# Nanobody substitutions against a Rhizobium DUF736 domain-containing protein

Target, a DUF736 domain-containing protein from Rhizobium: MTTIGKFKKSNNNAFSGGIFTVELQSSDVHIIPFSTPVSANAPSHRVIVGGVEIGVAWTRLAPKDGHYLRLDLDEPSFAAPIYADLFKDQIGEGFTLVLARGATPQGGG

Starting nanobody (both chains numbered sequentially): EVQLVESGGGLVQAGGSLRLSCVASGINVSDRFMAWYRQPPGNERDWVATIVESRTFYADSVKGRFTVSRDNAKNTLYLQMNSLEPEDTATYYCWDFDLFIWGQGTLVTVSS

All structures and binding outcomes here are model predictions, and experiments might show something different.

## 1. Variant Y58T

Y58T, in CDR2, was expected to bind about as well as the starting nanobody. Tyr58 only grazed the target's Gln25, and threonine did the same, so the ring probably contributed little. The starting design remained the running best.

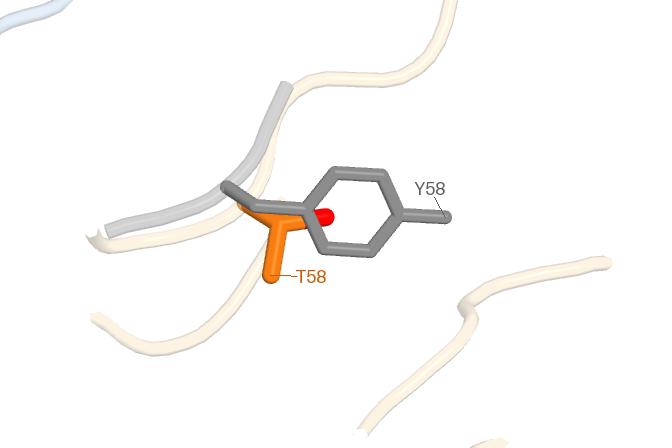
Y58T is shown with the old side chain gray and the new one orange; target residues, blue in these close-ups, are too distant to appear here. Only one of the repeated predictions is pictured each time, with dashes for its possible hydrogen bonds; only those that persist from model to model count as bonds in the text.

## 2. Variant T50M

With T50M in CDR2, the nanobody was expected to be a much weaker binder. Thr50 had rested against the target's Phe20, whereas the methionine variant could not be placed reliably on the target. A long side chain may not fit beside that ring. Threonine stayed.

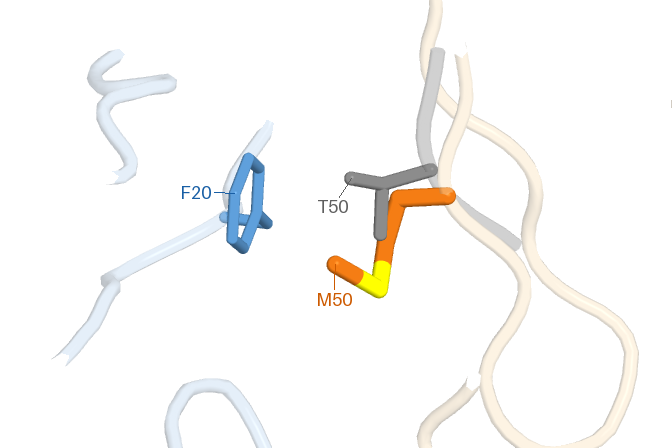
Position 50 is shown for T50M, with the target's Phe20.

## 3. Variant F97W

F97W, in CDR3, was expected to make a stronger binder. Phe97 had lain against the target's Lys6 and Phe20, and tryptophan kept both while reaching Gly17, Gly18 and Ser27. Glycines leave the backbone exposed, which plausibly gave the broad indole ring a flat surface to cover.

Elsewhere, the binder's Trp47 shifted from target Ser27 to Gln25, and its Arg55 lost a hydrogen bond to the Phe20 backbone. This variant became the running best.

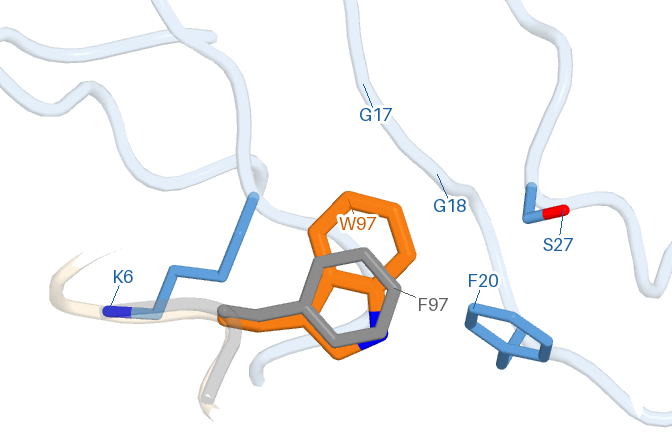
F97W is shown among target residues Lys6, Gly17, Gly18, Phe20 and Ser27.

## 4. Variant F100L

The CDR3 substitution F100L gave what was expected to be a much weaker binder than the running best. Phe100 had spanned the target's Phe7, Lys8 and Gly94, but leucine reached only Lys8, suggesting that greasiness could not replace the ring's shape. The binder's Tyr37, Trp47 and Trp97 also lost packing around target Gln25 and Ser27, although Arg55 regained its bond to the Phe20 backbone. Phe100 was retained.

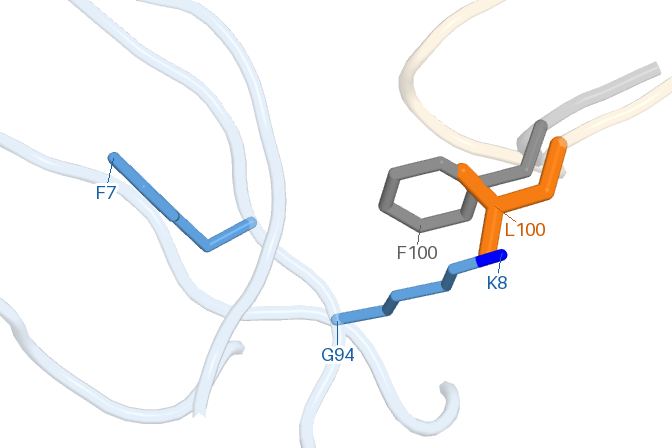
F100L appears beside the target's Phe7, Lys8 and Gly94.

## 5. Variant F33Y/T50W/W97I

F33Y/T50W/W97I changed all three CDRs and was expected to be a far weaker binder. In the running best, Phe33 covered the target from Thr3 to Lys6, and it joined Thr50 and Trp97 around target Phe20. The variant had no dependable binding geometry. Crowding at position 50 and loss of the indole at 97 are both plausible causes, but the effects could not be separated. None was kept.

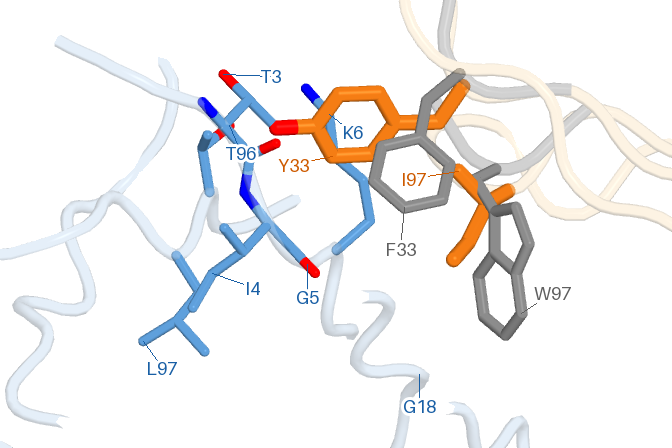
F33Y and W97I are laid onto the earlier design's pose, near target residues including Thr3, Ile4, Gly5, Lys6 and Gly18.

## 6. Variant F33L/V52Y/W97Y

A much weaker binder was the expectation for F33L/V52Y/W97Y. It shrank the well-engaged side chains at 33 and 97 and put a large ring in CDR2, where Val52 had just brushed the target's Thr3. The resulting complex was too uncertain to read contacts from, and no single substitution could be blamed. The running best was unchanged.

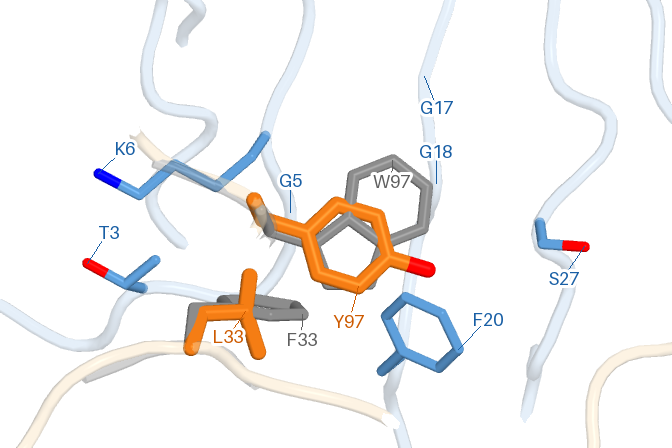
W97Y and F33L are shown with target residues including Thr3, Lys6, Gly17, Gly18 and Phe20.

## 7. Variant F33I

F33I, in CDR1, was expected to be a weaker binder. Isoleucine still met the target's Thr3, Gly5 and Lys6, but gave up the contacts that phenylalanine made with Ile4 and Phe20. With the neighboring residues unchanged, the smaller side chain probably left some of that surface uncovered. Phe33 stayed for this round.

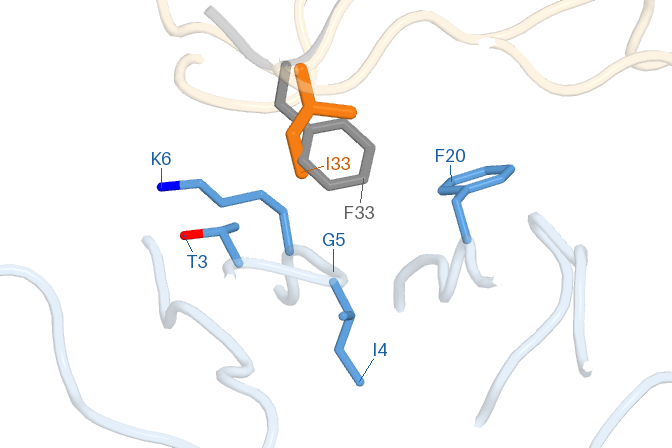
F33I is drawn with the target's Thr3, Ile4, Gly5, Lys6 and Phe20.

## 8. Variant T50A

The T50A nanobody was expected to bind much more weakly. Alanine still touched the target's Phe20, but the binder's framework contacts rearranged: Tyr37 lost its hydrogen bond and packing with target Ser27, and Trp47 moved from Gln25 to Ser27. Threonine's branched side chain may have filled space that a lone methyl could not. The substitution was dropped.

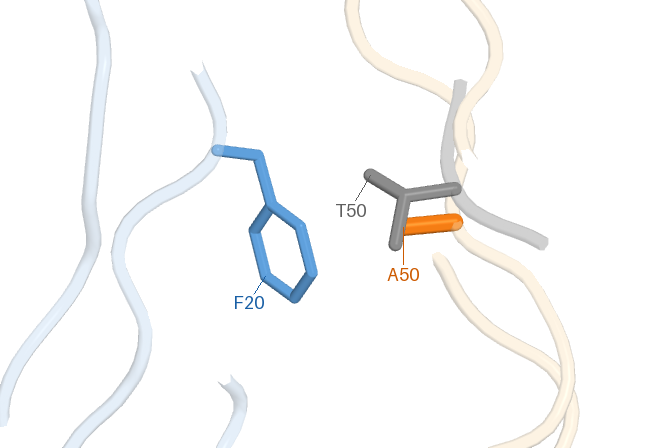
T50A is shown next to the target's Phe20.

## 9. Variant F57D

Introducing F57D into CDR2 was expected to yield a far weaker binder. Phe57 had lain across the target's Phe20, Thr21 and Gln25, and with aspartate no credible docked arrangement emerged. Losing the ring and bringing a charge up to a partly nonpolar surface were probably both costly. Phe57 was kept.

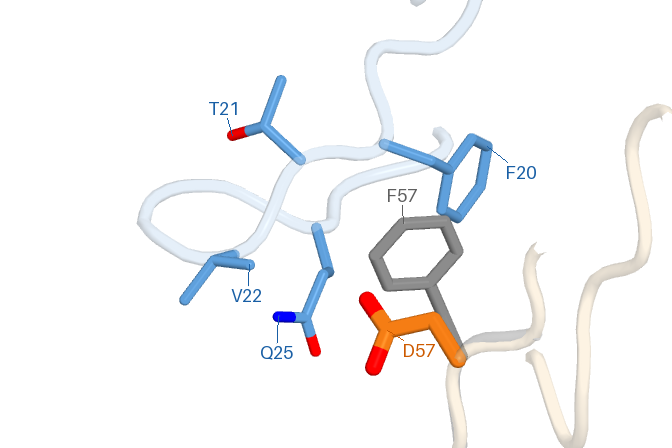
F57D is laid onto the earlier design's pose, beside target Phe20, Thr21, Val22 and Gln25.

## 10. Variant F100Y

F100Y was expected to be a much weaker binder. Tyrosine kept the packing with the target's Phe7 and Lys8 and added hydrogen bonds to their backbone, but lost Gly94. The binder's Tyr37 also lost its hydrogen bond to target Ser27, while Trp47 regained contact there.

Accommodating the hydroxyl may have moved the ring from its preferred seat, though the contacts do not fully explain so large a drop. Phenylalanine remained.

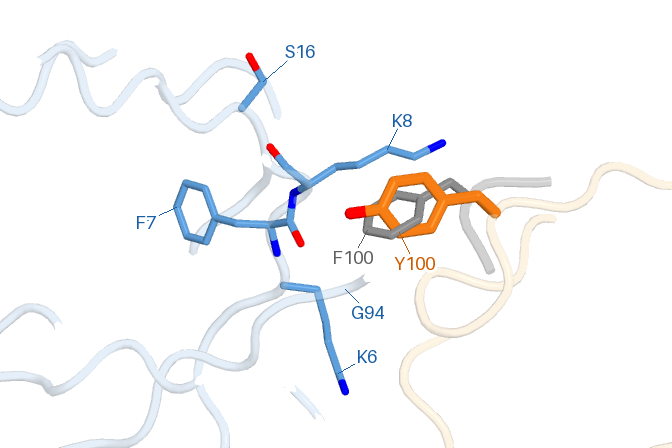
F100Y is shown with target residues Lys6, Phe7, Lys8, Ser16 and Gly94.

## 11. Variant V52L

For V52L, the expectation was a weaker binder. Leucine pressed against the target's Thr3 and Ile4, where valine had hardly reached Thr3. However, the binder's Phe33 lost those same residues, and Trp47 slid from target Gln25 to Ser27. Leu52 and Phe33 seem to have competed for one patch, and V52L was not carried forward.

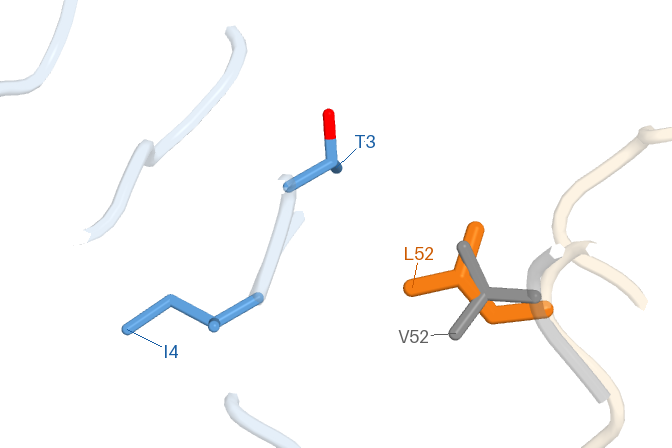
V52L appears with the target's Thr3 and Ile4.

## 12. Variant T50S

T50S was expected to make a much weaker binder. Serine preserved the hydroxyl and the contact with target Phe20, yet the binder's Phe33 came away from target Thr3 and Ile4. Together with the alanine result, this suggested that threonine's branched shape mattered more than its hydroxyl. The F97W design remained the running best.

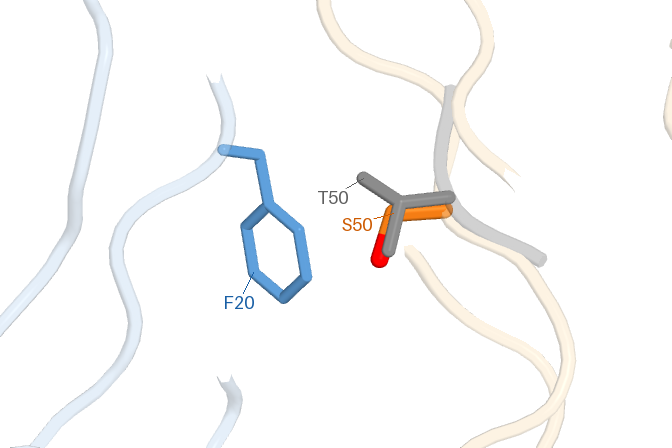
T50S is drawn alongside the target's Phe20.

## 13. Variant F33V/T50V/V52I

The combination F33V/T50V/V52I was expected to be a stronger binder. Val33 kept only the target's Lys6 out of Phe33's wide footprint, while Ile52 took over Thr3 and Ile4. Val50, close to threonine in shape but nonpolar, stayed against target Phe20. The binder's Glu53 gained hydrogen bonds to the side chain and backbone of target Thr3, and Tyr37 let go of Ser27.

Shrinking position 33 may have made room for a larger residue at 52, which would fit the losses seen when either was changed alone. No individual substitution could be credited, and all three entered the new running best.

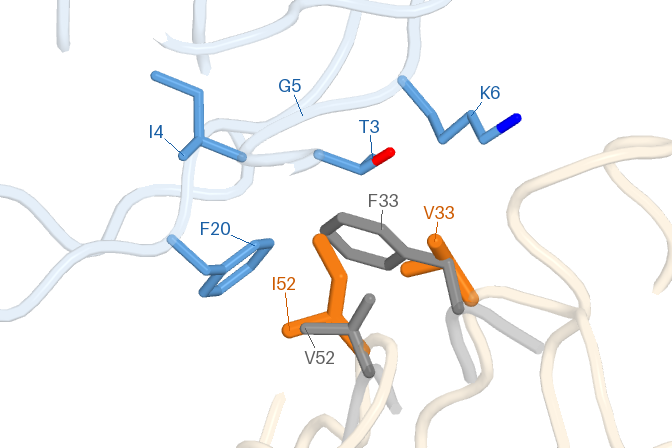
F33V and V52I are shown with target Thr3, Ile4, Gly5, Lys6 and Phe20.

## 14. Variant D98W

With D98W in CDR3, a much weaker binder was expected. Asp98 had formed a salt bridge with the target's Lys6, despite lying near the like-charged Asp89. Tryptophan touched both residues but could not pair with the lysine's charge, and the binder's Trp97 lost contact with target Phe20. Those losses apparently outweighed any relief from repulsion, so Asp98 stayed.

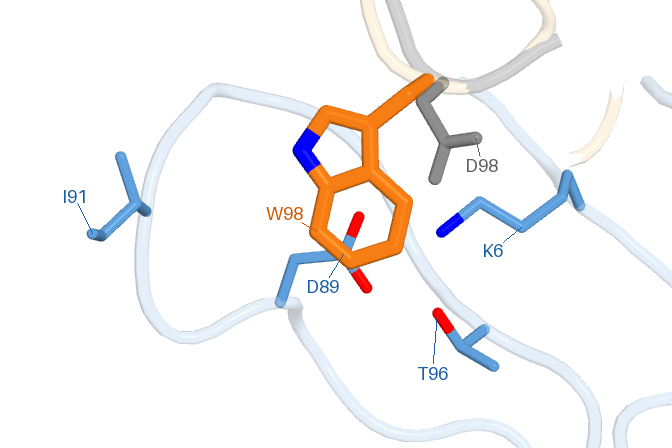
D98W is shown among the target's Lys6, Asp89, Ile91 and Thr96.

## 15. Variant I52S

I52S was expected to be a weaker binder than the running best. Isoleucine had sat against the target's Thr3 and Ile4, whereas serine only skimmed Thr3. The binder's Glu53 also lost its hydrogen bonds to Thr3, suggesting that nonpolar bulk at 52 helped hold the loop in place. Ile52 was retained.

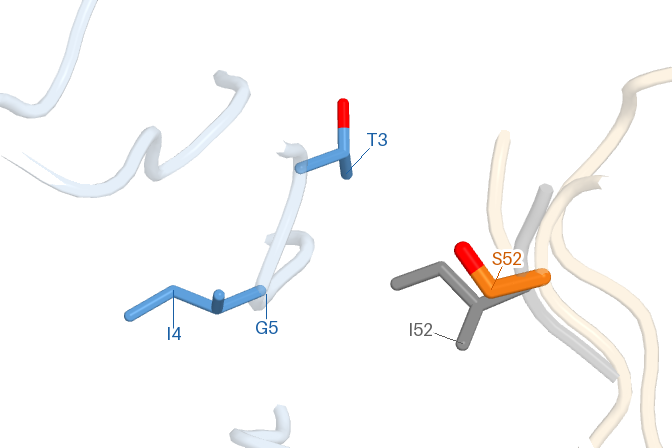
I52S appears beside target residues Thr3, Ile4 and Gly5.

## 16. Variant R32H

Substituting R32H in CDR1 was expected to produce a stronger binder. Neither arginine nor histidine made a persistent contact with the target, so the contacts do not explain the gain. An indirect effect on loop shape or charge is possible. His32 was carried into the new running best.

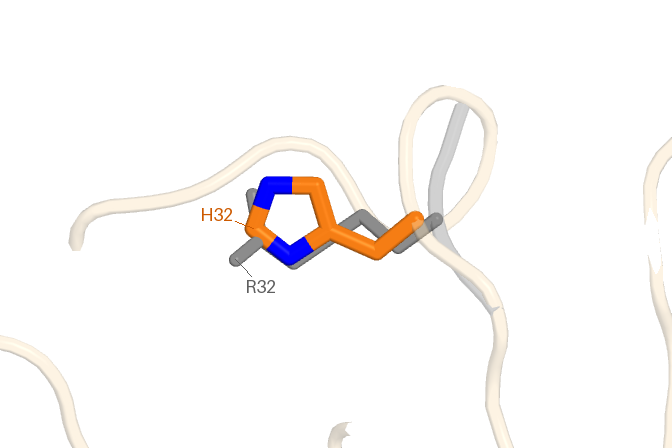
R32H is shown with no target residue near enough to be drawn.

## 17. Variant V33T/I52N/Y58N

V33T/I52N/Y58N was expected to be a weaker binder. Thr33 kept the contact with the target's Lys6, and Asn58 was as marginal to Gln25 as tyrosine had been. Asn52, however, lost target Ile4 and scarcely met Thr3, while the binder's Glu53 and Arg55 lost their hydrogen bonds to the Thr3 backbone. The resemblance to I52S points to position 52, without isolating it. All three were discarded.

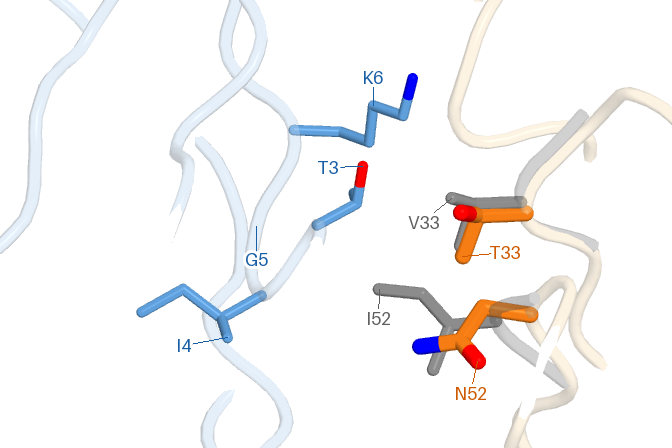
I52N and V33T are drawn with the target's Thr3, Ile4, Gly5 and Lys6.

## 18. Variant F57N

The expectation for F57N was a weaker binder. Asparagine still reached the target's Phe20 and Gln25 but lost Thr21, while the binder's Arg55 picked up a hydrogen bond to the Phe20 backbone. As with aspartate, a small polar group seemed a poor replacement for the ring, and Phe57 stayed.

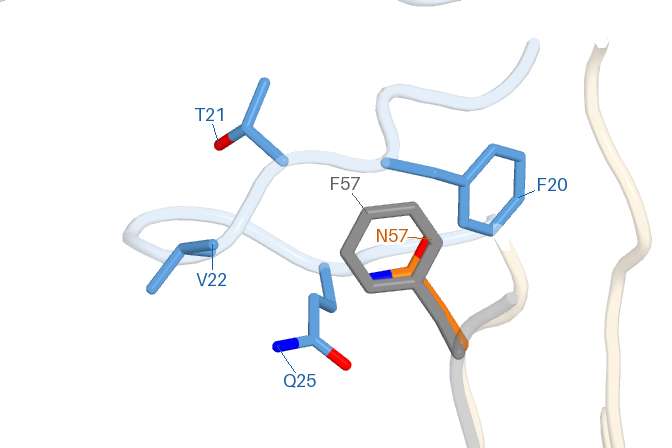
F57N is shown near target Phe20, Thr21, Val22 and Gln25.

## 19. Variant F100L

F100L, now made in the running best carrying His32, was expected to be a weaker binder. Leucine again held only the target's Lys8 and lost Phe7 and Gly94. The drop was smaller than before, and this time no other contacts were lost. Phe100 was kept.

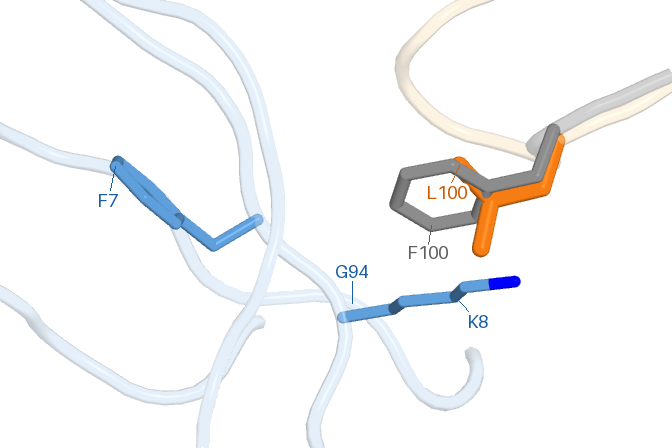
F100L is drawn with target residues Phe7, Lys8 and Gly94.

## The best design and what the target favors

The best design overall was variant 16, carrying R32H/F33V/T50V/V52I/F97W. It had a confidently modelled interface and was expected to be a much stronger binder than the starting nanobody.

Final sequence: EVQLVESGGGLVQAGGSLRLSCVASGINVSDHVMAWYRQPPGNERDWVAVIIESRTFYADSVKGRFTVSRDNAKNTLYLQMNSLEPEDTATYYCWDWDLFIWGQGTLVTVSS

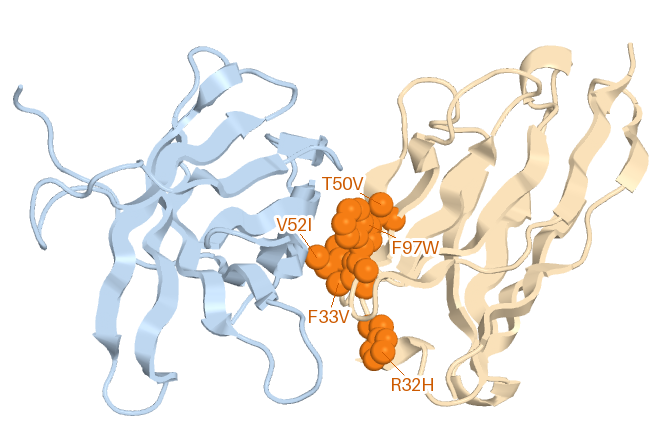
The whole final complex is shown with the target pale blue, the binder pale orange and the side chains that differ from the start as orange spheres.

The predictions favored surrounding the target's Phe20 with nonpolar side chains: the binder's Trp47, Val50, Phe57 and Trp97. Position 50 did best with a small, beta-branched residue, and position 97 with an indole that extended over target Gly17 and Gly18. Binder position 100 preferred phenylalanine, which spanned target Phe7, Lys8 and Gly94.

At the target's Thr3 and Ile4, the favored arrangement was the binder's Ile52 alongside a small Val33, with Glu53 and Arg55 supplying hydrogen bonds to Thr3. The target's Lys6 was best matched by the negative charge of binder Asp98. His32 was favored for reasons that remained unclear, and position 58 tolerated threonine.

The predictions argued against long or undersized side chains at 50, small polar residues at 52 or 57, leucine or tyrosine at 100, and trading the salt bridge at 98 for bulk. They also suggested choosing positions 33 and 52 together, since both reached for the same patch of the target.